The problem at this site is one of mixed chemistry. The target, a bacterial AlpA family phage regulatory protein, presents greasy and aromatic side chains alongside small hydroxyl groups and positively charged arginines. An antibody Fv has to cover the nonpolar surface without stranding the polar groups next door.

Target sequence: MHSNEVASQATPAAVIPETGLMRIRQILGDKKRQLPAIIPVSMSTWYAGIKDGRYPRPVRLGRGSVAWRAEDIRRLVEQGVAVGGARG

Starting design: VH: QVQLVQSGAEVKKPGSSVKVSCKASGGSFSDDAISWVRQAPGQGLEWMGGIIILIVEANYAQKFQGRVTITADESTSTAYMELSSLRSEDTAVYYCARVDFIKSSSSSTFVPVFDIWGQGTTVTVSS VL: QSALTQPASVSASPGQSITISCTGTSSDVGSVDSASWYQQHPGKAPKLLIFDVSKRASGVSHRFSGSKSGNTASLTISGLQAEDEADYYCASSDKNFRAVFGTGTKVTVL

Structure prediction before any mutation:
Amino acid sequence: MHSNEVASQATPAAVIPETGLMRIRQILGDKKRQLPAIIPVSMSTWYAGIKDGRYPRPVRLGRGSVAWRAEDIRRLVEQGVAVGGARG
Amino acid sequence: QVQLVQSGAEVKKPGSSVKVSCKASGGSFSDDAISWVRQAPGQGLEWMGGIIILIVEANYAQKFQGRVTITADESTSTAYMELSSLRSEDTAVYYCARVDFIKSSSSSTFVPVFDIWGQGTTVTVSS
Amino acid sequence: QSALTQPASVSASPGQSITISCTGTSSDVGSVDSASWYQQHPGKAPKLLIFDVSKRASGVSHRFSGSKSGNTASLTISGLQAEDEADYYCASSDKNFRAVFGTGTKVTVL
């Protein structure tokens, strides 16, 4: 890893862990907690995308909670140029 | 058909909490959302909040933020609304409603529509 | 302050038509672009009439129609009948699925 790497070009890889699970506020952001969005869409757009098959469905964690696999979110970000995000 | 059956009437003292249940039957629970709407005597409908079960996301009207908690138990097809720190002005009929998400004609997103309603639960807060 | 304002009451004789307005604000939840309408008889739960501005719910009479112009949605009841005497509410939602009901309109059949 080089110390002079351009920080603005590392956003997808640096923000999304290689493995593990992500909660909805880690994905869509949370202005109250100053969490930047990785996928900058509204909850209604995120929900619509899941229903339409454009966004990955969550996995169940038990006790009434859900999360998304980090790999699925990374794939979505890497494909975002091709699919154009929330293009309806 | 889908039906929503709510728990029975409650009488509560000021400062206490109430938890109302809403059991769904005759349909898929996990693909739905449930909203809670109250109506004080002689007053209009007031949306309190709801839960989108698929993504386990609860949202609340600003007026109730901090006093209301909305949850769902998929194993029993039951949604719950708990309102804390009760006051006399919380006396109302509390409805649950199933939310169907309809694709908007004017956008590429979905909007909630309250297509099936429970029978209502009367909560009386008196000293 | 509700984001959706309705007249408090409207009345007409049987057979006439009435229109109930629902005027939003400039806020996201105050938009009527996907407004819905609900009927409530005394002591009963609300019933969906109209969704997405103008679409009738299943089993709803064609006497009920919806429209919008600007940030005002309208419910029209034609051929007014005694059973139409009820309270009527519009509703809207924002992009985070937060909803609001209008202030409500009591319809009286004279």
């Amino acid at each position: 890893m080089h110390s002079n790497e351009v920080a603005s070009q590392a956003t997808p890889a640096a923000v999304i862990p290689e493995t593990g699970l992500m909660r909805i506020r880690q994905i869509l952001g949370d202005k109250k907690r100053q969490l930047p969005a990785i996928i900058p869409v509204s909850m209604s757009t995120w929900y619509a995308g899941i229903k339409d098959g454009r966004y990955p469905r969550p996995v169940r964690l038990g006790r009434g909670s859900v999360a998304w696999r980090a790999e699925d979110i990374r794939r979505l970000v890497e494909q975002g140029v091709a699919v154009g995000g929330a293009r309806g | 058909q889908v039906q929503l059956v709510q728990s029975g009437a409650e009488v509560k003292k000021p400062g206490s909490s109430v938890k109302v249940s809403c059991k769904a039957s005759g349909g898929s629970f996990s693909d739905d959302a449930i909203s809670w709407v109250r109506q004080a005597p002689g007053q209009g409908l007031e949306w309190m909040g709801g839960i989108i079960i698929l993504i386990v996301e609860a949202n609340y009207a600003q007026k109730f933020q901090g006093r209301v908690t909305i949850t769902a138990d998929e194993s029993t097809s039951t949604a719950y609304m708990e309102l804390s720190s009760l006051r006399s002005e919380d006396t109302a009929v509390y409805y649950c409603a199933r939310v169907d998400f309809i694709k908007s004609s004017s956008s590429s997103t979905f909007v909630p529509v309250f297509d099936i309603w429970g029978q209502g639960t009367t909560v009386t807060v008196s000293s | 302050q509700s984001a959706l304002t309705q007249p408090a009451s409207v009345s007409a004789s049987p057979g006439q038509s009435i229109t109930i307005s629902c005027t939003g604000t400039s806020s996201d939840v105050g938009s009527v672009d996907s407004a819905s309408w609900y009927q409530q008889h005394p002591g009963k739960a609300p019933k969906l009439l109209i969704f997405d501005v103008s679409k009738r719910a299943s089993g709803v009479s064609h006497r009920f129609s919806g429209s919008k112009s600007g940030n005002t949605a309208s419910l029209t009841i034609s051929g007014l009948q005694a059973e139409d005497e009820a309270d009527y509410y519009c509703a809207s939602s924002d992009k985070n699925f937060r909803a609001v009901f209008g202030t409500g309109t009591k319809v009286t059949v004279l």

Every structure and outcome here is a computational prediction, and none comes from an assay. Numbering runs sequentially along each chain. Binder residues carry a VH or VL label, and unlabelled ones belong to the target. Each step mutates the best design so far, called the template.

## Step 1: VH 101

We begin with lysine in place of VH Phe101, a CDR-H3 residue that rests against the target's Tyr47. The mutation is predicted to strongly disfavor complex formation, so the template stays. The variant cannot be placed reliably, but trading a ring for a charge probably suits this aromatic neighbor poorly.

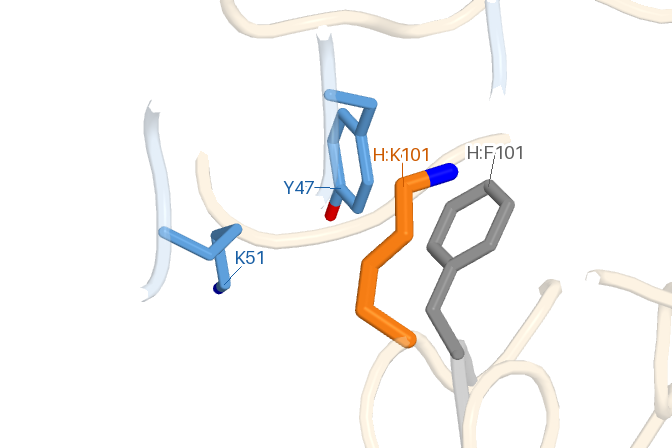
Lysine (orange) in place of VH Phe101 (gray), laid onto the template's pose near target Tyr47 and Lys51 (blue). Only one of the repeated predictions is pictured each time, with dashes for its possible hydrogen bonds; the description keeps to bonds found in a majority of the models.

## Step 2: VH 54

Next comes phenylalanine in place of VH Leu54, which touches Tyr47 and Ile50 from CDR-H2. Under this mutation, predicted binding is far worse, and no dependable pose emerges. Both side chains are hydrophobic, so the ring's size or shape is the likelier problem.

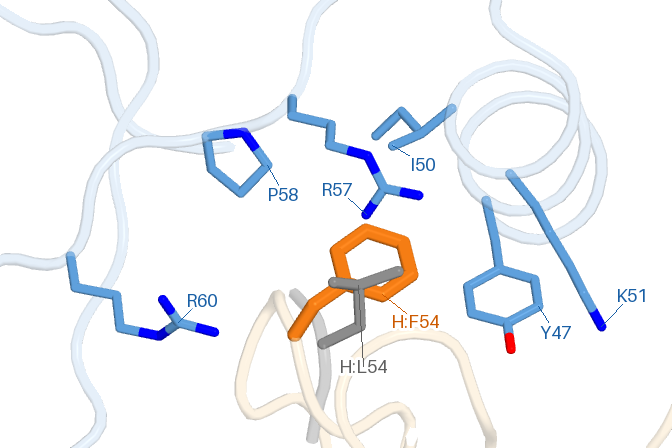
Phenylalanine in place of VH Leu54, with target Tyr47, Ile50 and Pro58.

## Step 3: VL 97

This step puts leucine in place of VL Phe97, whose ring lies against Met43 and Ser44 from CDR-L3. The modelled interface is plausibly less stable. The pose is uncertain, though leucine may cover this surface less well than a flat ring.

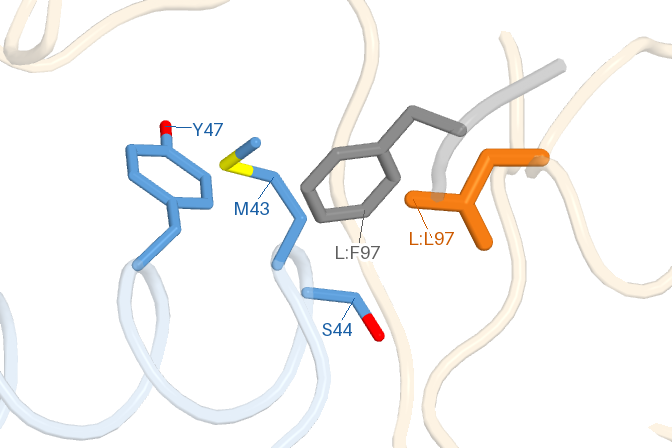
Leucine in place of VL Phe97, with target Met43, Ser44 and Tyr47.

## Step 4: VH 109

Now we have glutamate in place of VH Thr109, a CDR-H3 residue that only grazes Thr45. This binder is predicted to outbind the template and replaces it. Glutamate hydrogen-bonds to Thr45, suggesting that its longer reach pays off, even though VL Phe97 loses contact with Met43 and Ser44.

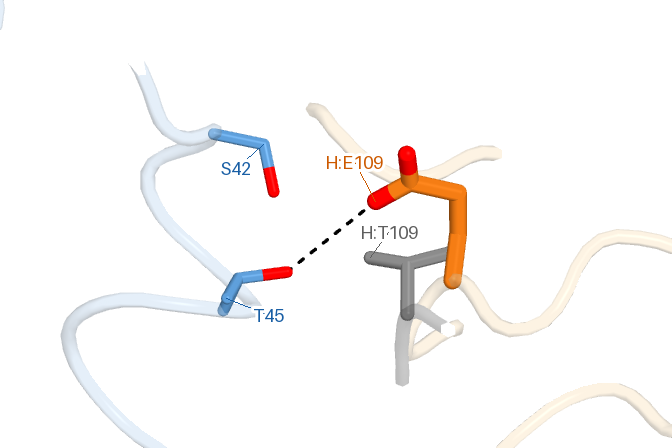
Glutamate in place of VH Thr109, with the old binder laid onto the new pose beside target Ser42 and Thr45.

## Step 5: VL 95

The mutation is glutamine in place of VL Lys95, which sits against Ser42 and hydrogen-bonds to Ser44 through backbone atoms. The variant shows better predicted binding and becomes the template. Glutamine keeps the Ser42 contact and some bonding to Ser44 but adds nothing new, so the contacts leave the gain unexplained.

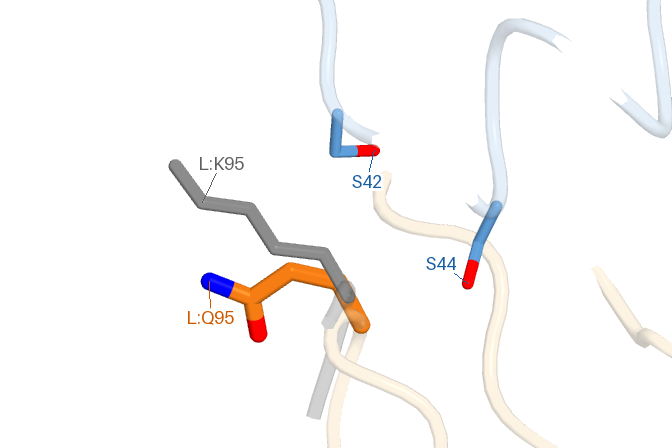
Glutamine in place of VL Lys95, with target Ser42 and Ser44.

## Step 6: VH 55

Here we try tyrosine in place of VH Ile55, which nestles among Ile24, Met43 and Trp68. Predicted engagement of the target wanes sharply. Yet tyrosine keeps those neighbors, adds Trp46, Tyr47 and Ile50, and hydrogen-bonds to the backbone of Met43 and Tyr47. Elsewhere, VH Glu57 loses Ile24. The large ring may crowd the pocket, and more contacts need not mean a better fit.

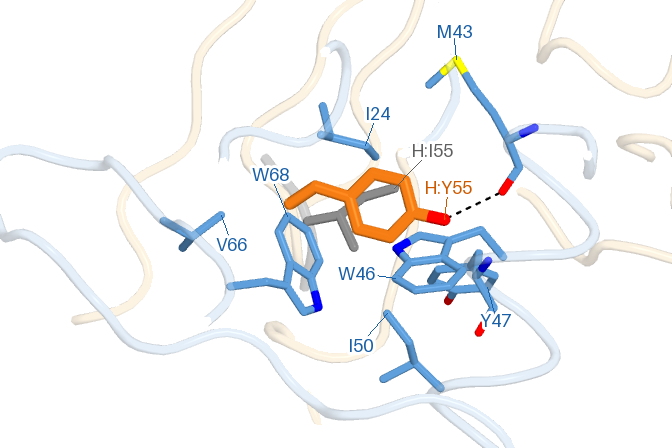
Tyrosine in place of VH Ile55, with target Ile24, Met43, Trp46 and Trp68.

## Step 7: VH 31 and 33

CDR-H1 receives tyrosine in place of VH Asp31 and lysine in place of VH Ala33. The aspartate has a salt bridge to Arg57 and a backbone hydrogen bond to Tyr47, which the alanine merely brushes. Together, the mutations are predicted to strongly disfavor complex formation. Tyrosine finds no lasting contact, and lysine still only skims Tyr47. The lost salt bridge is a plausible cost, but either mutation could be responsible.

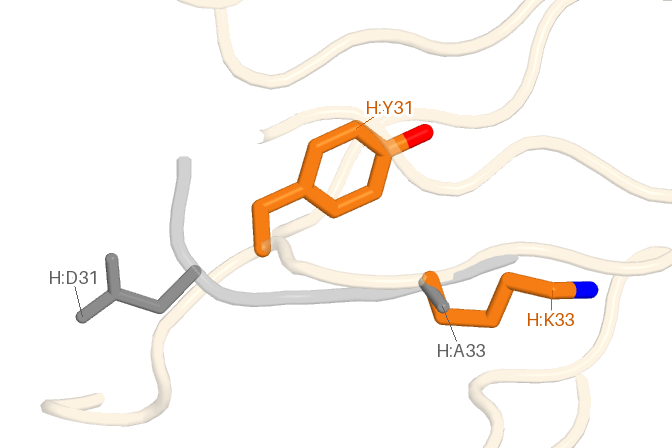
Tyrosine in place of VH Asp31 and lysine in place of VH Ala33, with the old binder laid onto the new pose and no target residue close enough to draw.

## Step 8: VH 57

Next is tyrosine in place of VH Glu57, which leans on Ile24 and Met43. Under this mutation, computed binding is much worse. Without a trustworthy pose, we cannot tell whether added bulk or lost charge matters more.

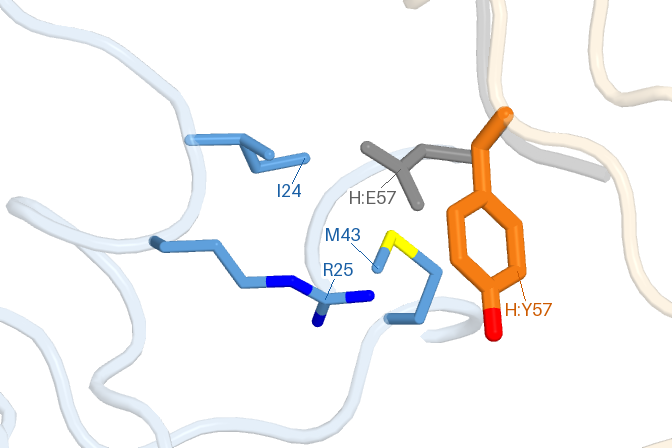
Tyrosine in place of VH Glu57, laid onto the template's pose near target Ile24, Arg25 and Met43.

## Step 9: VH 31 and 54

This step combines glycine in place of VH Asp31, the partner of Arg57 and Tyr47, with proline in place of VH Leu54, which now touches Tyr47, Ile50 and Pro58. The modelled interface looks far less stable. Glycine keeps the backbone bond to Tyr47 but cannot form a salt bridge, while proline reaches only Tyr47. Either loss could contribute.

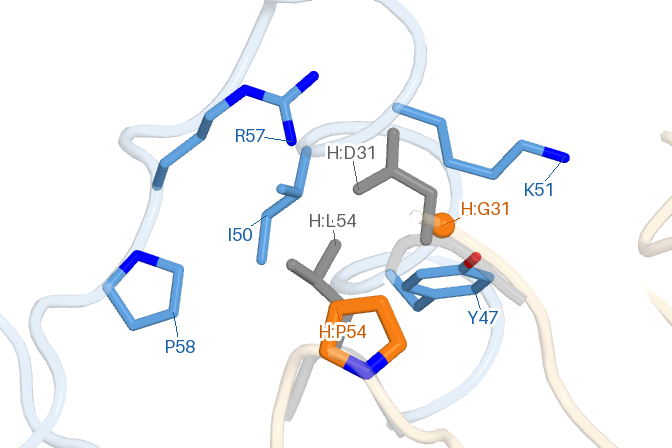
Glycine in place of VH Asp31 and proline in place of VH Leu54, with target Tyr47, Ile50, Arg57 and Pro58.

## Step 10: VH 54

We now try tryptophan in place of VH Leu54, against the same Tyr47, Ile50 and Pro58. This binder is predicted to underperform the template by a wide margin, and its pose is unresolved. As with phenylalanine, an aromatic ring seems too bulky here.

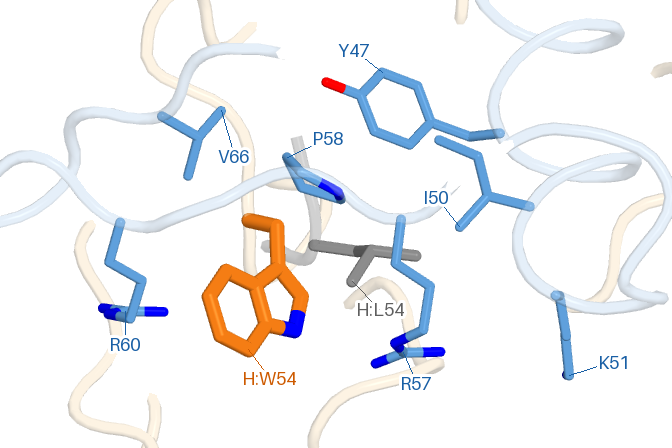
Tryptophan in place of VH Leu54, with target Tyr47, Ile50 and Pro58.

## Step 11: VH 55 and 101

Here leucine in place of VH Ile55 comes with valine in place of VH Phe101. The isoleucine touches Ile24, Met43 and Trp68, and the phenylalanine touches Ser44 and Tyr47. The variant shows better predicted binding, and both mutations join the template.

Leucine keeps the pocket contacts and adds Trp46, while valine lies against Tyr47 and Ala48. VL Phe97 also regains Met43 and Ser44. These compact hydrophobic side chains may let the loops settle more snugly, though neither can take the credit alone.

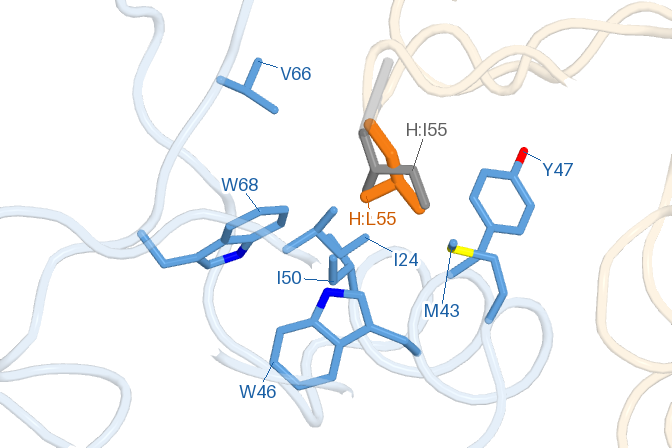
Leucine in place of VH Ile55, with target Ile24, Met43, Trp46 and Trp68.

## Step 12: VH 56 and 109

The next pair is serine in place of VH Val56, which covers Gly64, Ser65 and Val66, and threonine in place of VH Glu109, now hydrogen-bonded to Ser42 and Thr45. Predicted engagement persists about unchanged, so the template stays. Threonine has no stable contact, but serine hydrogen-bonds to the Gly64 backbone and keeps Ser65 and Val66. Neighboring CDR-H2 residues also gain contacts, so gains may offset losses.

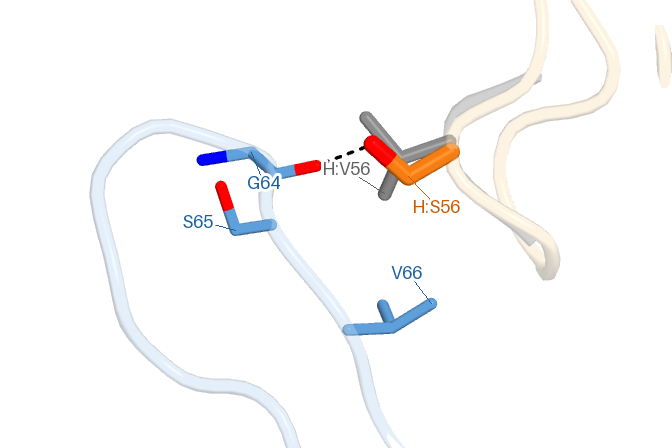
Serine in place of VH Val56, with target Gly64, Ser65 and Val66.

## Step 13: VH 54 and 110

This step has asparagine in place of VH Leu54, beside Tyr47 and Ile50, and valine in place of VH Phe110, which spans Ser44, Thr45 and Ala48 and has a backbone hydrogen bond to Ser44. The pair is expected to strongly disfavor complex formation. The pose shifts, asparagine makes only glancing contacts, and valine loses Thr45 and the hydrogen bond. Reduced hydrophobic cover at either position could be the cause.

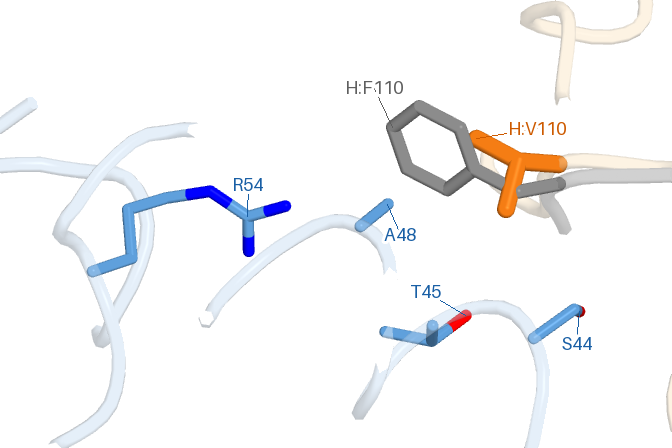
Valine in place of VH Phe110, with target Ser44, Thr45 and Ala48.

## Step 14: VH 101

Now comes alanine in place of VH Val101, which touches Tyr47 and Ala48. Under this mutation, predicted binding is worse. Alanine keeps Tyr47 but loses Ala48, suggesting that a methyl group is too small for the space.

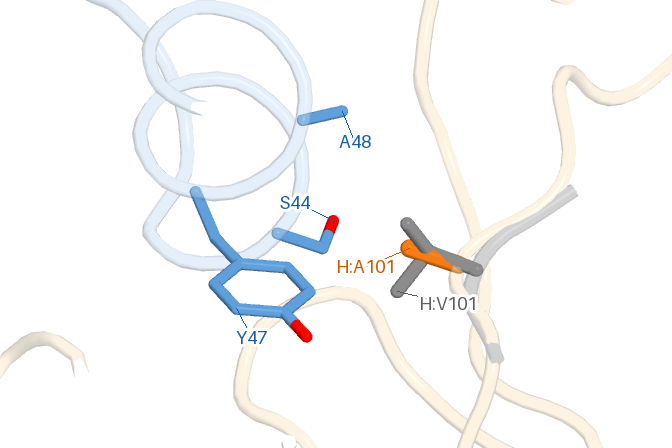
Alanine in place of VH Val101, with target Ser44, Tyr47 and Ala48.

## Step 15: VL 97

The mutation is tryptophan in place of VL Phe97, which now rests on Met43, Ser44 and Tyr47. The computed interface is plausibly less stable. Tryptophan keeps those neighbors and even hydrogen-bonds to Ser44, so the contacts do not explain the drop. Since leucine also fares worse, phenylalanine may simply have the best shape of those tried.

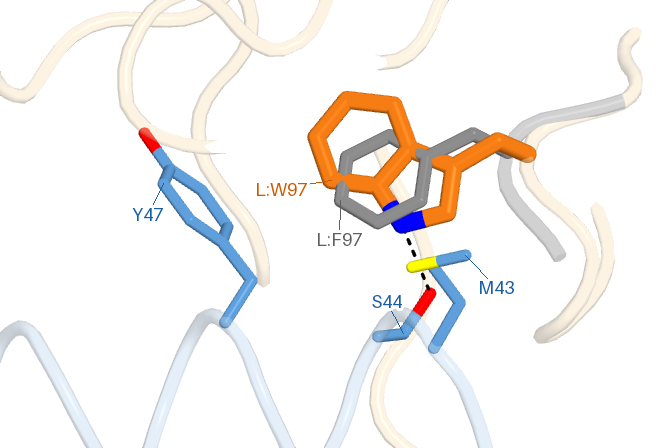
Tryptophan in place of VL Phe97, with target Met43, Ser44 and Tyr47.

## Step 16: VH 33

Here we put tyrosine in place of VH Ala33, at the fringe of Tyr47. This binder is predicted to fall far short of the template. Tyrosine still hardly meets Tyr47, so the contacts offer no explanation. A large side chain might disturb the binder's own loops, which would also fit the variant carrying lysine here.

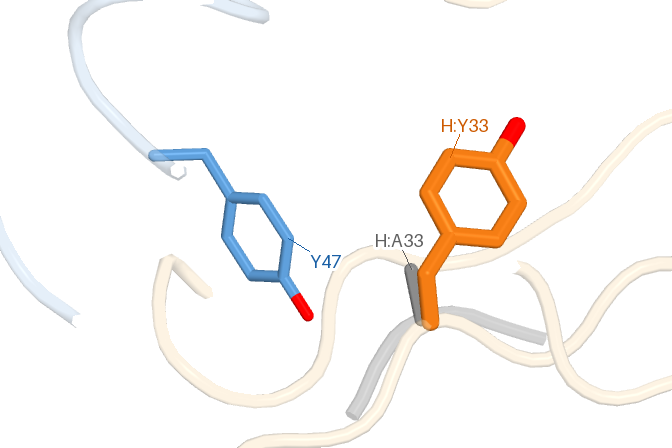
Tyrosine in place of VH Ala33, with target Tyr47.

## Step 17: VL 95

This step puts lysine in place of VL Gln95, which touches Ser42 and bonds to Ser44 through backbone atoms. The variant shows essentially unchanged predicted binding, and glutamine stays. Lysine makes the same contacts, so glutamine's earlier advantage appears to depend on the rest of the design.

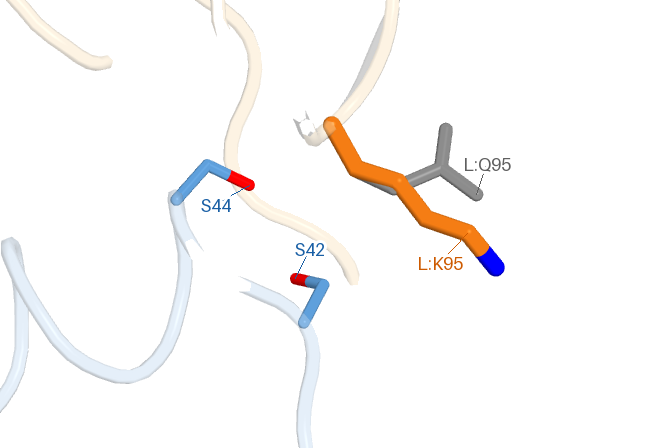
Lysine in place of VL Gln95, with target Ser42 and Ser44.

## What this target wants

The best design comes from step 11 and carries VH Leu55, VH Val101, VH Glu109 and VL Gln95. Its interface is modelled with confidence, and it is predicted to bind far better than the start.

Final design: VH: QVQLVQSGAEVKKPGSSVKVSCKASGGSFSDDAISWVRQAPGQGLEWMGGIIILLVEANYAQKFQGRVTITADESTSTAYMELSSLRSEDTAVYYCARVDVIKSSSSSEFVPVFDIWGQGTTVTVSS VL: QSALTQPASVSASPGQSITISCTGTSSDVGSVDSASWYQQHPGKAPKLLIFDVSKRASGVSHRFSGSKSGNTASLTISGLQAEDEADYYCASSDQNFRAVFGTGTKVTVL

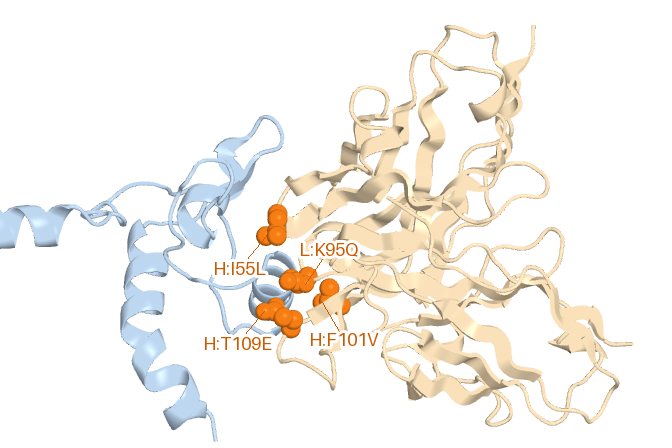
The final complex, with the target in pale blue, the binder in pale orange and the mutated side chains as orange spheres.

The predictions favor branched aliphatic side chains at the center: VH Leu54 against Tyr47 and Ile50, VH Leu55 in the pocket of Ile24, Met43, Trp46 and Trp68, and VH Val101 over Tyr47 and Ala48. VL Phe97 and VH Phe110 cover the surface around Ser44, although the latter is never mutated alone.

Around this core, the favored design pairs VH Asp31 with Arg57 and the untested VH Glu74 with Arg60, while VH Glu109 reaches Ser42 and Thr45. There is some latitude: VL 95 accepts glutamine or lysine, and serine at VH 56 is tolerated together with threonine at VH 109.

The predictions argue against aromatic rings at VH 33, 54, 55 and 57, lysine or alanine at VH 101, and leucine or tryptophan at VL 97. On this surface, they favor a close fit over extra bulk.